Substitutions in a minibinder against a response regulatory domain

The target is a response regulatory domain-containing protein, or possibly one domain of it. The site is mostly helical, taking in target residues from E20 to A31 and P118, W119 and R122, along with loop residues S32, P115 and F116 and strand residue L37.

Target sequence: MTTRDRTDGRAGILLVDDMEDNLVALEAVLASLDEPLIRARSGEEAMKALLRQRFAVVLLDVRMPGMDGFETAAHIKRLDQTKDVPIIFLTGTDADAGYAFRGYATGAADYVTKPFDPWVLRAKVSVFLELHRTTRRLETLLTSRREHADQVDARLAALEKQLTQPAPDLPEVLVQLRDLRALVTRERGD

Starting binder, 65 residues: MTKEEYFKELVKIFKEALEKNPNLSYESLKEKFTKNPQYFGPLPGETEEEAKERMEKVFEEIEKD

Structure prediction before any mutation:
Amino acid sequence: MTTRDRTDGRAGILLVDDMEDNLVALEAVLASLDEPLIRARSGEEAMKALLRQRFAVVLLDVRMPGMDGFETAAHIKRLDQTKDVPIIFLTGTDADAGYAFRGYATGAADYVTKPFDPWVLRAKVSVFLELHRTTRRLETLLTSRREHADQVDARLAALEKQLTQPAPDLPEVLVQLRDLRALVTRERGD
Amino acid sequence: MTKEEYFKELVKIFKEALEKNPNLSYESLKEKFTKNPQYFGPLPGETEEEAKERMEKVFEEIEKD
């Protein structure tokens, strides 16, 4: 059983800031999005959270003691299981944002400067929520198609085995063929 | 976003924070954010003192409800 055995129908938003009052403010701004909000008080806490569950997006304060936001983003990008999570930097100046893009632009990072407009922050986060939802739907569809193909393969193997027997049970072969045909037709009707 | 829209949005934001976090107090948030507006100031054209005054007014508006 993995640590992520519940459904992932809800997207998580990871909020990374060393100051509790900033996290409270972010939670208030983002509450209307109706998605789980997970707090991390450091880059280390953020990495632990990212290893435990999937997130649609990470809001990452640049200025933190010890491991700052840029260092935290670098760690995220080094690991296969975390490198694709979108990061929105919360920066104090446009110069910080430009520096972040030069260093991490390949990861499709975005930024919001302080003081930030709550409507802009919600809009940026909503884009990544929708991207995450679309990605999860596509993964579900691909998994369903793989399972369907495996079912078809298993039924074909069973038919082959029966037909290679010395005295095949032709009525059962016909039933299995009809079931296989129904299985293939149902996928096409989807 | 206009200054009036921003003010109204801040009132909404902090009201919701107080509702959702019963361990937080109005007095504690008011003191912290009027002393240091953090994410919410100063806006372009605001002094640091004007941002603090604006935050104080935000919390006064919250208290009216």

All structures and changes in binding here are computed, and none is measured. Each candidate is built on the current lead and compared with it. The first lead is the starting binder, which cannot be placed reliably on the target.

Candidate 1 combines A17->F in the binder's first helix with Y39->Q and F40->Y in a loop. The old residues have no dependable contacts. This variant is predicted to lose affinity. Its placement is also uncertain, so there is no structural explanation.

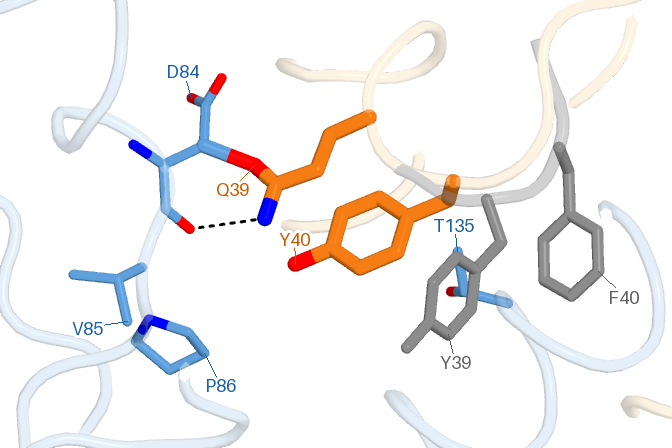
Y39->Q and F40->Y near target D84, V85, P86 and T135, with the old binder overlaid on the new pose, old side chains gray, new ones orange and target residues blue. These views use one predicted model apiece and draw its polar contacts as dashes; a bond that most other predictions lack is treated as absent in the text.

Candidate 2 makes F40->M, exchanging a ring with no known partners for a flexible chain. Set against the current lead, it is modelled as a weaker binder. No trustworthy pose shows why.

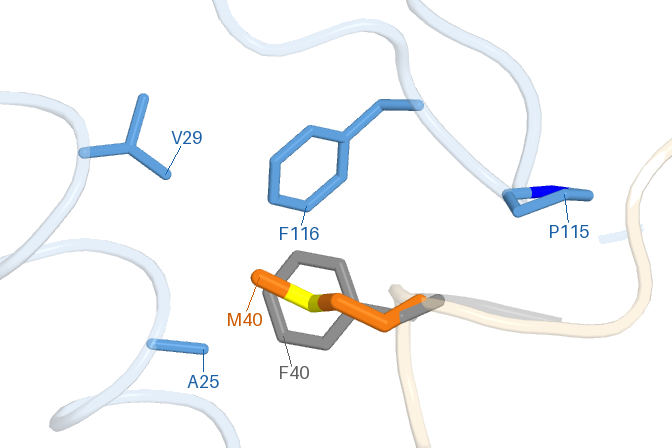
F40->M with target A25, V29, P115 and F116.

Candidate 3 makes L43->F, enlarging a loop residue whose contacts are also unknown. We'd expect binding on par with the current lead's. The added ring does not settle the binder's placement.

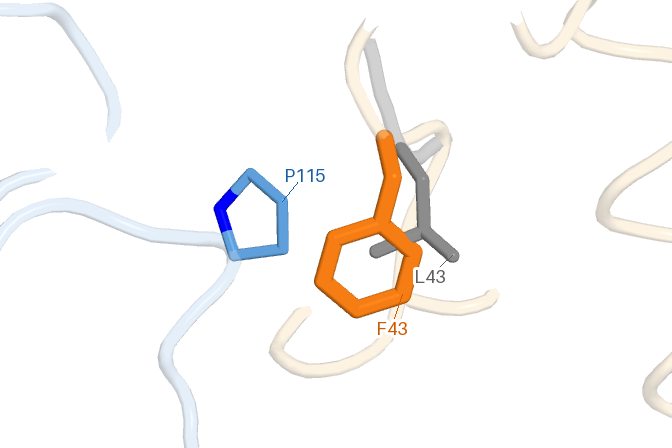
L43->F with target P115.

Candidate 4 makes F40->K, putting a charge in place of the loop phenylalanine. The variant keeps its predicted affinity. With neither binder reliably docked, this says little about what the position needs.

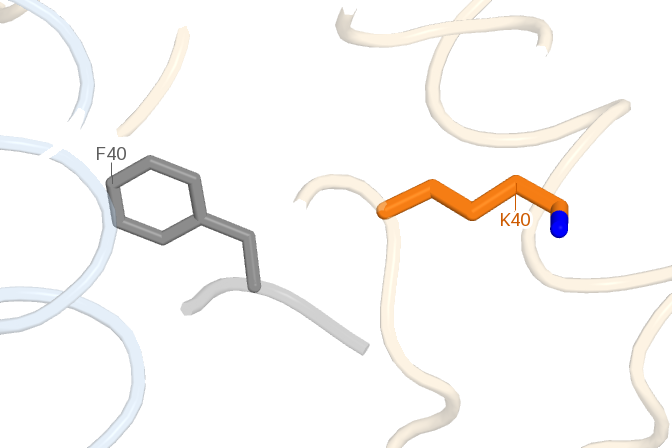
F40->K, with the old binder overlaid and no target residue close enough to draw.

Candidate 5 combines I13->S in the first helix, F33->Y in the second and Y39->K, all without established contacts. It is computed to be a weaker binder than the current lead. All three add polarity, but the pose stays unresolved and no cause can be assigned.

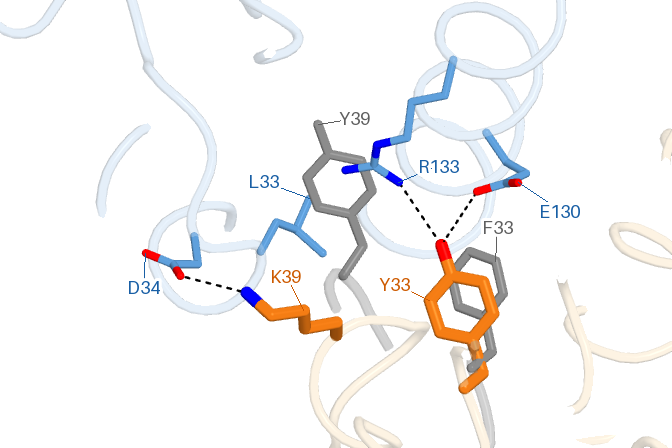
Y39->K and F33->Y near target L33, D34, E130 and R133, with the old binder overlaid.

Candidate 6 makes F33->M alone, at a second-helix position with no defined partners so far. We'd expect binding to be far stronger than the current lead's. A credible pose appears, with binder M33 resting against target D21, V24 and A25. Methionine is hydrophobic but can bend, so it probably fits these short helical side chains better than a rigid ring. This candidate becomes the lead.

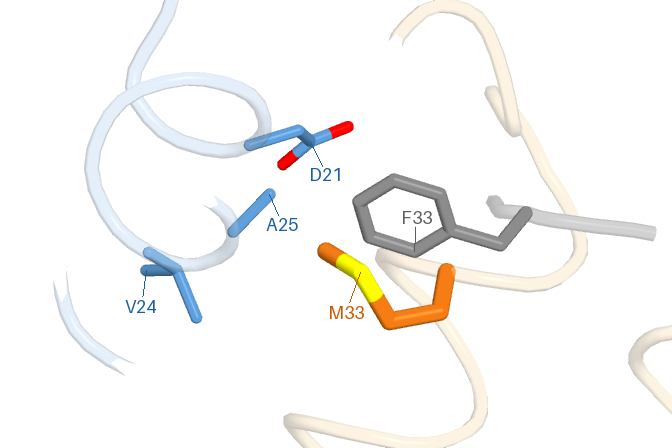
F33->M with target D21, V24 and A25.

Candidate 7 combines E16->L, K20->A and Y39->L. Binder E16 touches target S32, while K20 touches target A31 and forms a salt bridge with D34. Binder Y39 hydrogen-bonds to target D17, lies against N22, A25, L26, K114 and F116, and shares a backbone hydrogen bond with F116. The variant loses affinity in the prediction. Binder L16 adds target A31, but A20 has no lasting contact, and L39 gives up target D17 and A25 while keeping the backbone bond. The missing salt bridge is one plausible cost, though it is not tested alone.

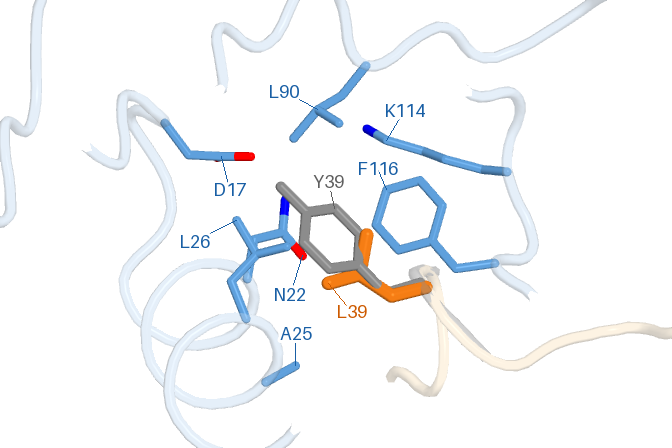
Y39->L with target D17, N22, A25, L26, K114 and F116.

Candidate 8 combines N21->R, K32->H and Y39->I. Binder N21 makes no persistent contact, K32 touches target V24 and forms a salt bridge with D21, and Y39 sits as just described. Against the current lead, this is a stronger predicted binder. Binder R21 reaches target L37 and hydrogen-bonds to the backbone of E35. Binder H32 trades the salt bridge for a hydrogen bond to target D21 and adds E20. Binder I39 lets go of target D17 and K114 but keeps its other contacts, and binder Q38 loses a hydrogen bond to target N22. Arginine's reach may usefully widen the interface, although the credit cannot be divided. All three substitutions are carried forward.

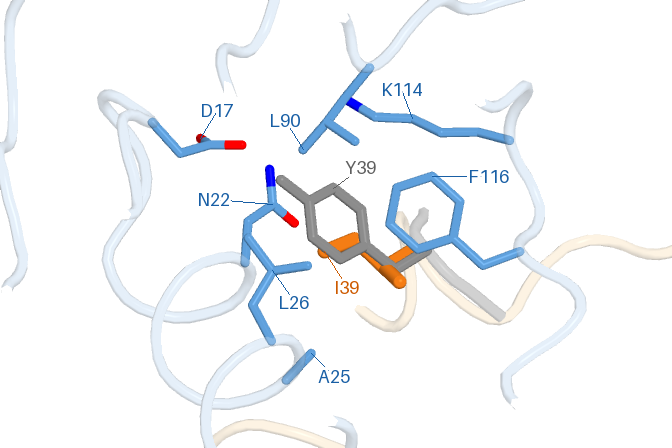
Y39->I with target D17, N22, A25, L26, K114 and F116.

Candidate 9 combines M1->R, E16->D and I39->V. Binder M1 grazes target D117, E16 grazes target S32, and I39 lies against target N22, A25, L26 and F116. We'd expect weaker binding than the current lead's. Binder R1 gains a salt bridge with target D117 and touches W119, while the shorter D16 and V39 lose target S32 and L26, respectively. Elsewhere, binder Q38 regains its bond to target N22, and F40 picks up target P118 as E9 leaves it. These mixed changes do not clearly explain the result.

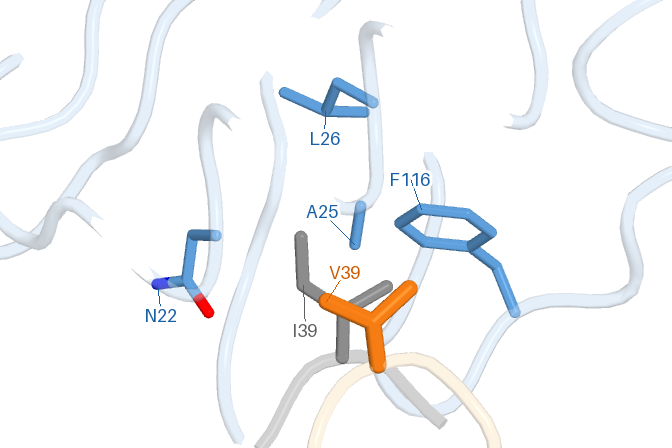
I39->V with target N22, A25, L26 and F116.

Candidate 10 combines L29->F, M33->A and L43->G. Binder L29 brushes target V24 and A28, M33 rests on target V24 and A25, and L43 meets target P115. The variant is predicted to lose a great deal of affinity. The pose changes, with binder F29 against target E130 and L131, A33 just reaching E130, and G43 just reaching W119. Given candidate 6, removing the methionine is a likely contributor.

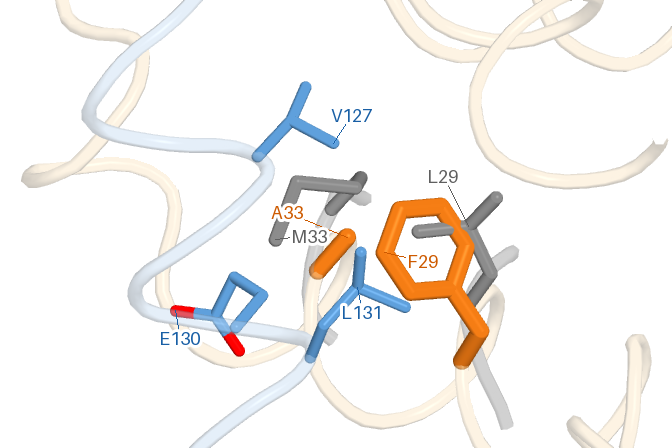
L29->F and M33->A near target V127, E130 and L131, with the old binder overlaid.

Candidate 11 combines R21->K, N36->Q and I39->V. Binder R21 engages target E35 and L37, N36 touches target D21, and I39 sits as before. It is modelled as an equivalent binder to the current lead, which stays. Binder K21 moves to target A31, Q36 skims target M19 and D21, and V39 again loses target L26 but keeps the backbone bond. These conservative changes seem tolerated together, suggesting that valine alone does not explain candidate 9.

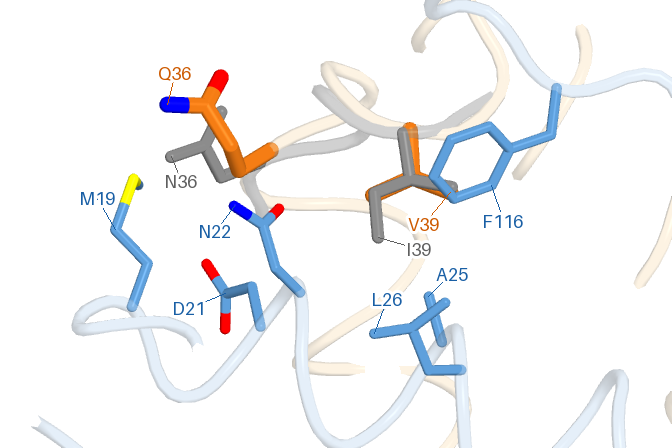
I39->V and N36->Q with target M19, D21, N22, A25, L26 and F116.

Candidate 12 makes F40->L, where the ring now lies against target A25 and V29. We'd expect binding to match the current lead's, and phenylalanine is retained. Binder L40 keeps only target A25, while I39 gains target K114. In this pose the ring appears dispensable, perhaps because leucine supplies enough nonpolar surface.

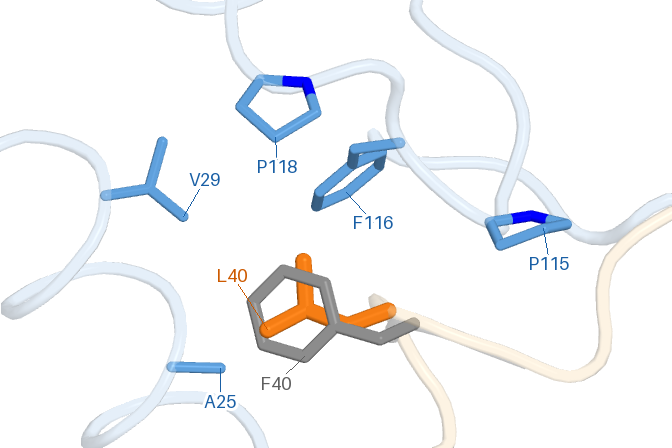
F40->L with target A25, V29, P115, F116 and P118.

Candidate 13 combines K20->H, R21->L and I39->F. Binder K20 touches target S32 and pairs with D34, R21 engages target E35 and L37, and I39 lies beside target A25 and F116. Predicted affinity falls sharply. The binder can no longer be placed reliably. Removing two positive charges near acidic target residues may contribute. Bulk at position 39 is a less convincing cause, since tyrosine fits there earlier.

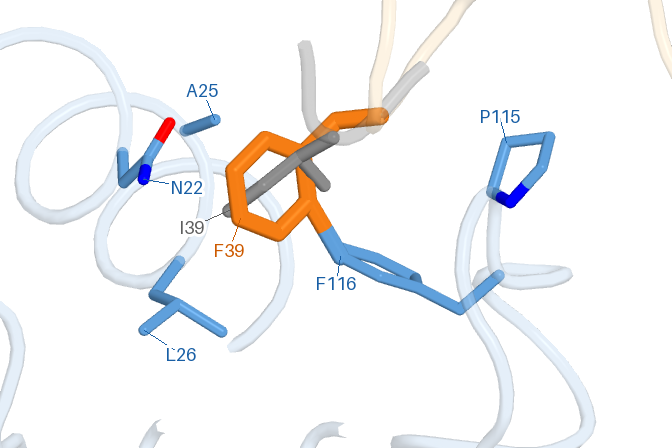
I39->F with target N22, A25, L26, P115 and F116.

Candidate 14 combines E16->K, L29->D and K35->L. Binder E16 lightly touches target S32, L29 brushes target V24 and A28, and K35 forms a salt bridge with target D21. It is computed to be a much weaker binder than the current lead. No dependable pose remains. A carboxylate beside nonpolar residues and a broken salt bridge could both be costly.

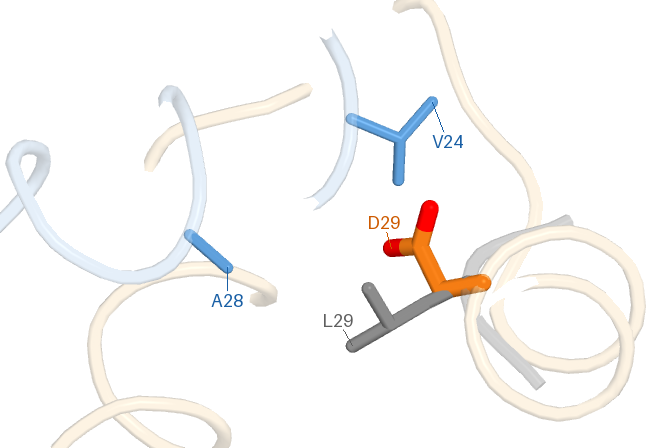
L29->D with target V24 and A28.

Candidate 15 makes R21->F alone, replacing the side chain that meets target L37 and the E35 backbone. We'd expect binding to be far weaker than the current lead's. Again the placement becomes uncertain. Asparagine and lysine both allow a pose without those contacts, so the trouble may be a rigid, nonpolar ring in a loop position better suited to polar groups.

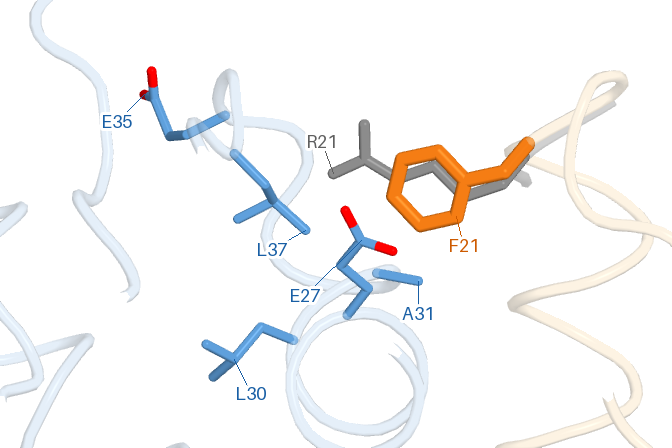
R21->F with target E27, L30, A31, E35 and L37.

Candidate 16 combines K35->E, F40->Y and L43->K. Binder K35 pairs with target D21, F40 lies on target A25 and V29, and L43 touches target P115. The variant suffers a large predicted loss of affinity. The binder relocates, with E35 grazing target R133, Y40 on target A123 and K43 on target W119. Repulsion between the new glutamate and target D21 may disfavor the old pose, as may the added polarity at the other two positions.

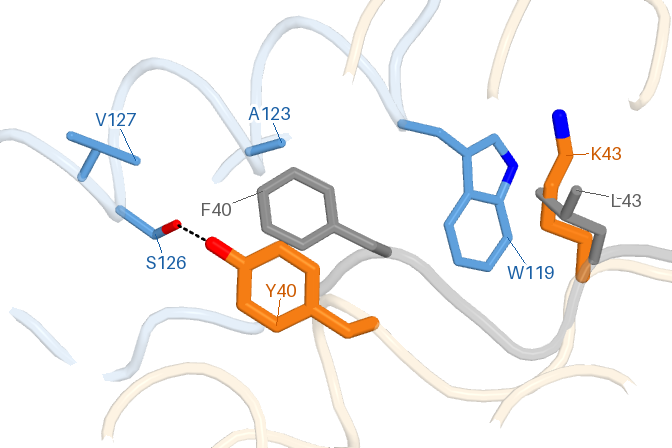
F40->Y and L43->K near target W119, A123, S126 and V127, with the old binder overlaid.

Candidate 17 combines P42->N in the loop with K57->E and K64->A in the third helix. Binder P42 only skims target P115, and neither lysine holds a contact. Against the current lead, this is a stronger predicted binder. None of the new residues steadily touches the target. Instead, binder R21 gains a salt bridge with target E27, I39 adds target D21, and F40 adds target F116. Binder Y6 loses a hydrogen bond to the target F116 backbone, E9 leaves target P118, and K20 leaves target S32. The effect seems indirect, perhaps a resettling of the loop, and the contacts do not identify which substitution matters. All three are kept.

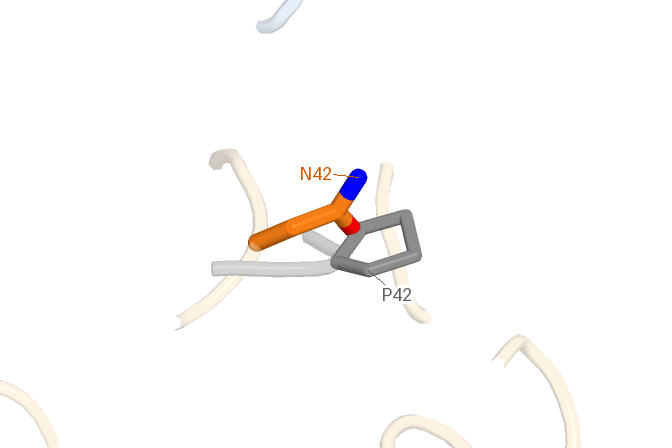
P42->N, with the old binder overlaid and no target residue close enough to draw.

Candidate 17 is the best design overall, carrying N21->R, K32->H, F33->M, Y39->I, P42->N, K57->E and K64->A. It has a confidently modelled interface and far stronger predicted binding than the start.

Final sequence: MTKEEYFKELVKIFKEALEKRPNLSYESLKEHMTKNPQIFGNLPGETEEEAKERMEEVFEEIEAD

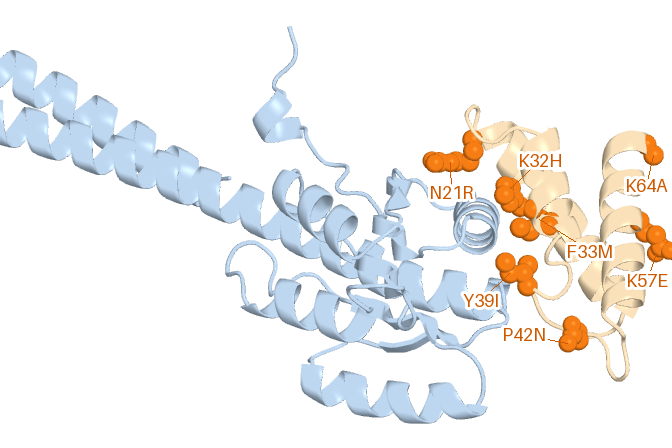
The final complex, with the target pale blue, the binder pale orange and side chains that differ from the start as orange spheres.

For this target, the predictions favor a nonpolar center with polar edges. The clearest preference is for flexible methionine at binder position 33, over target V24 and A25. Binder position 39 suits isoleucine, or apparently valine, with its backbone bonded to target F116, and position 40 takes phenylalanine or leucine. Binder I13, F14 and A17 cover target A28, and M1 and E9 meet target W119, though none of these is tested alone.

At the edges, the predictions favor a long basic side chain at binder position 21 near target E27, and lysine at 35 and a hydrogen-bonding residue such as histidine at 32, both facing target D21. Binder E9 supplies a negative partner for target R122. The clearest things to avoid are phenylalanine at binder positions 21 and 33. On evidence from combined substitutions only, the predictions also disfavor alanine at 33, acidic residues at 29 or 35, and giving up the lysine at 20.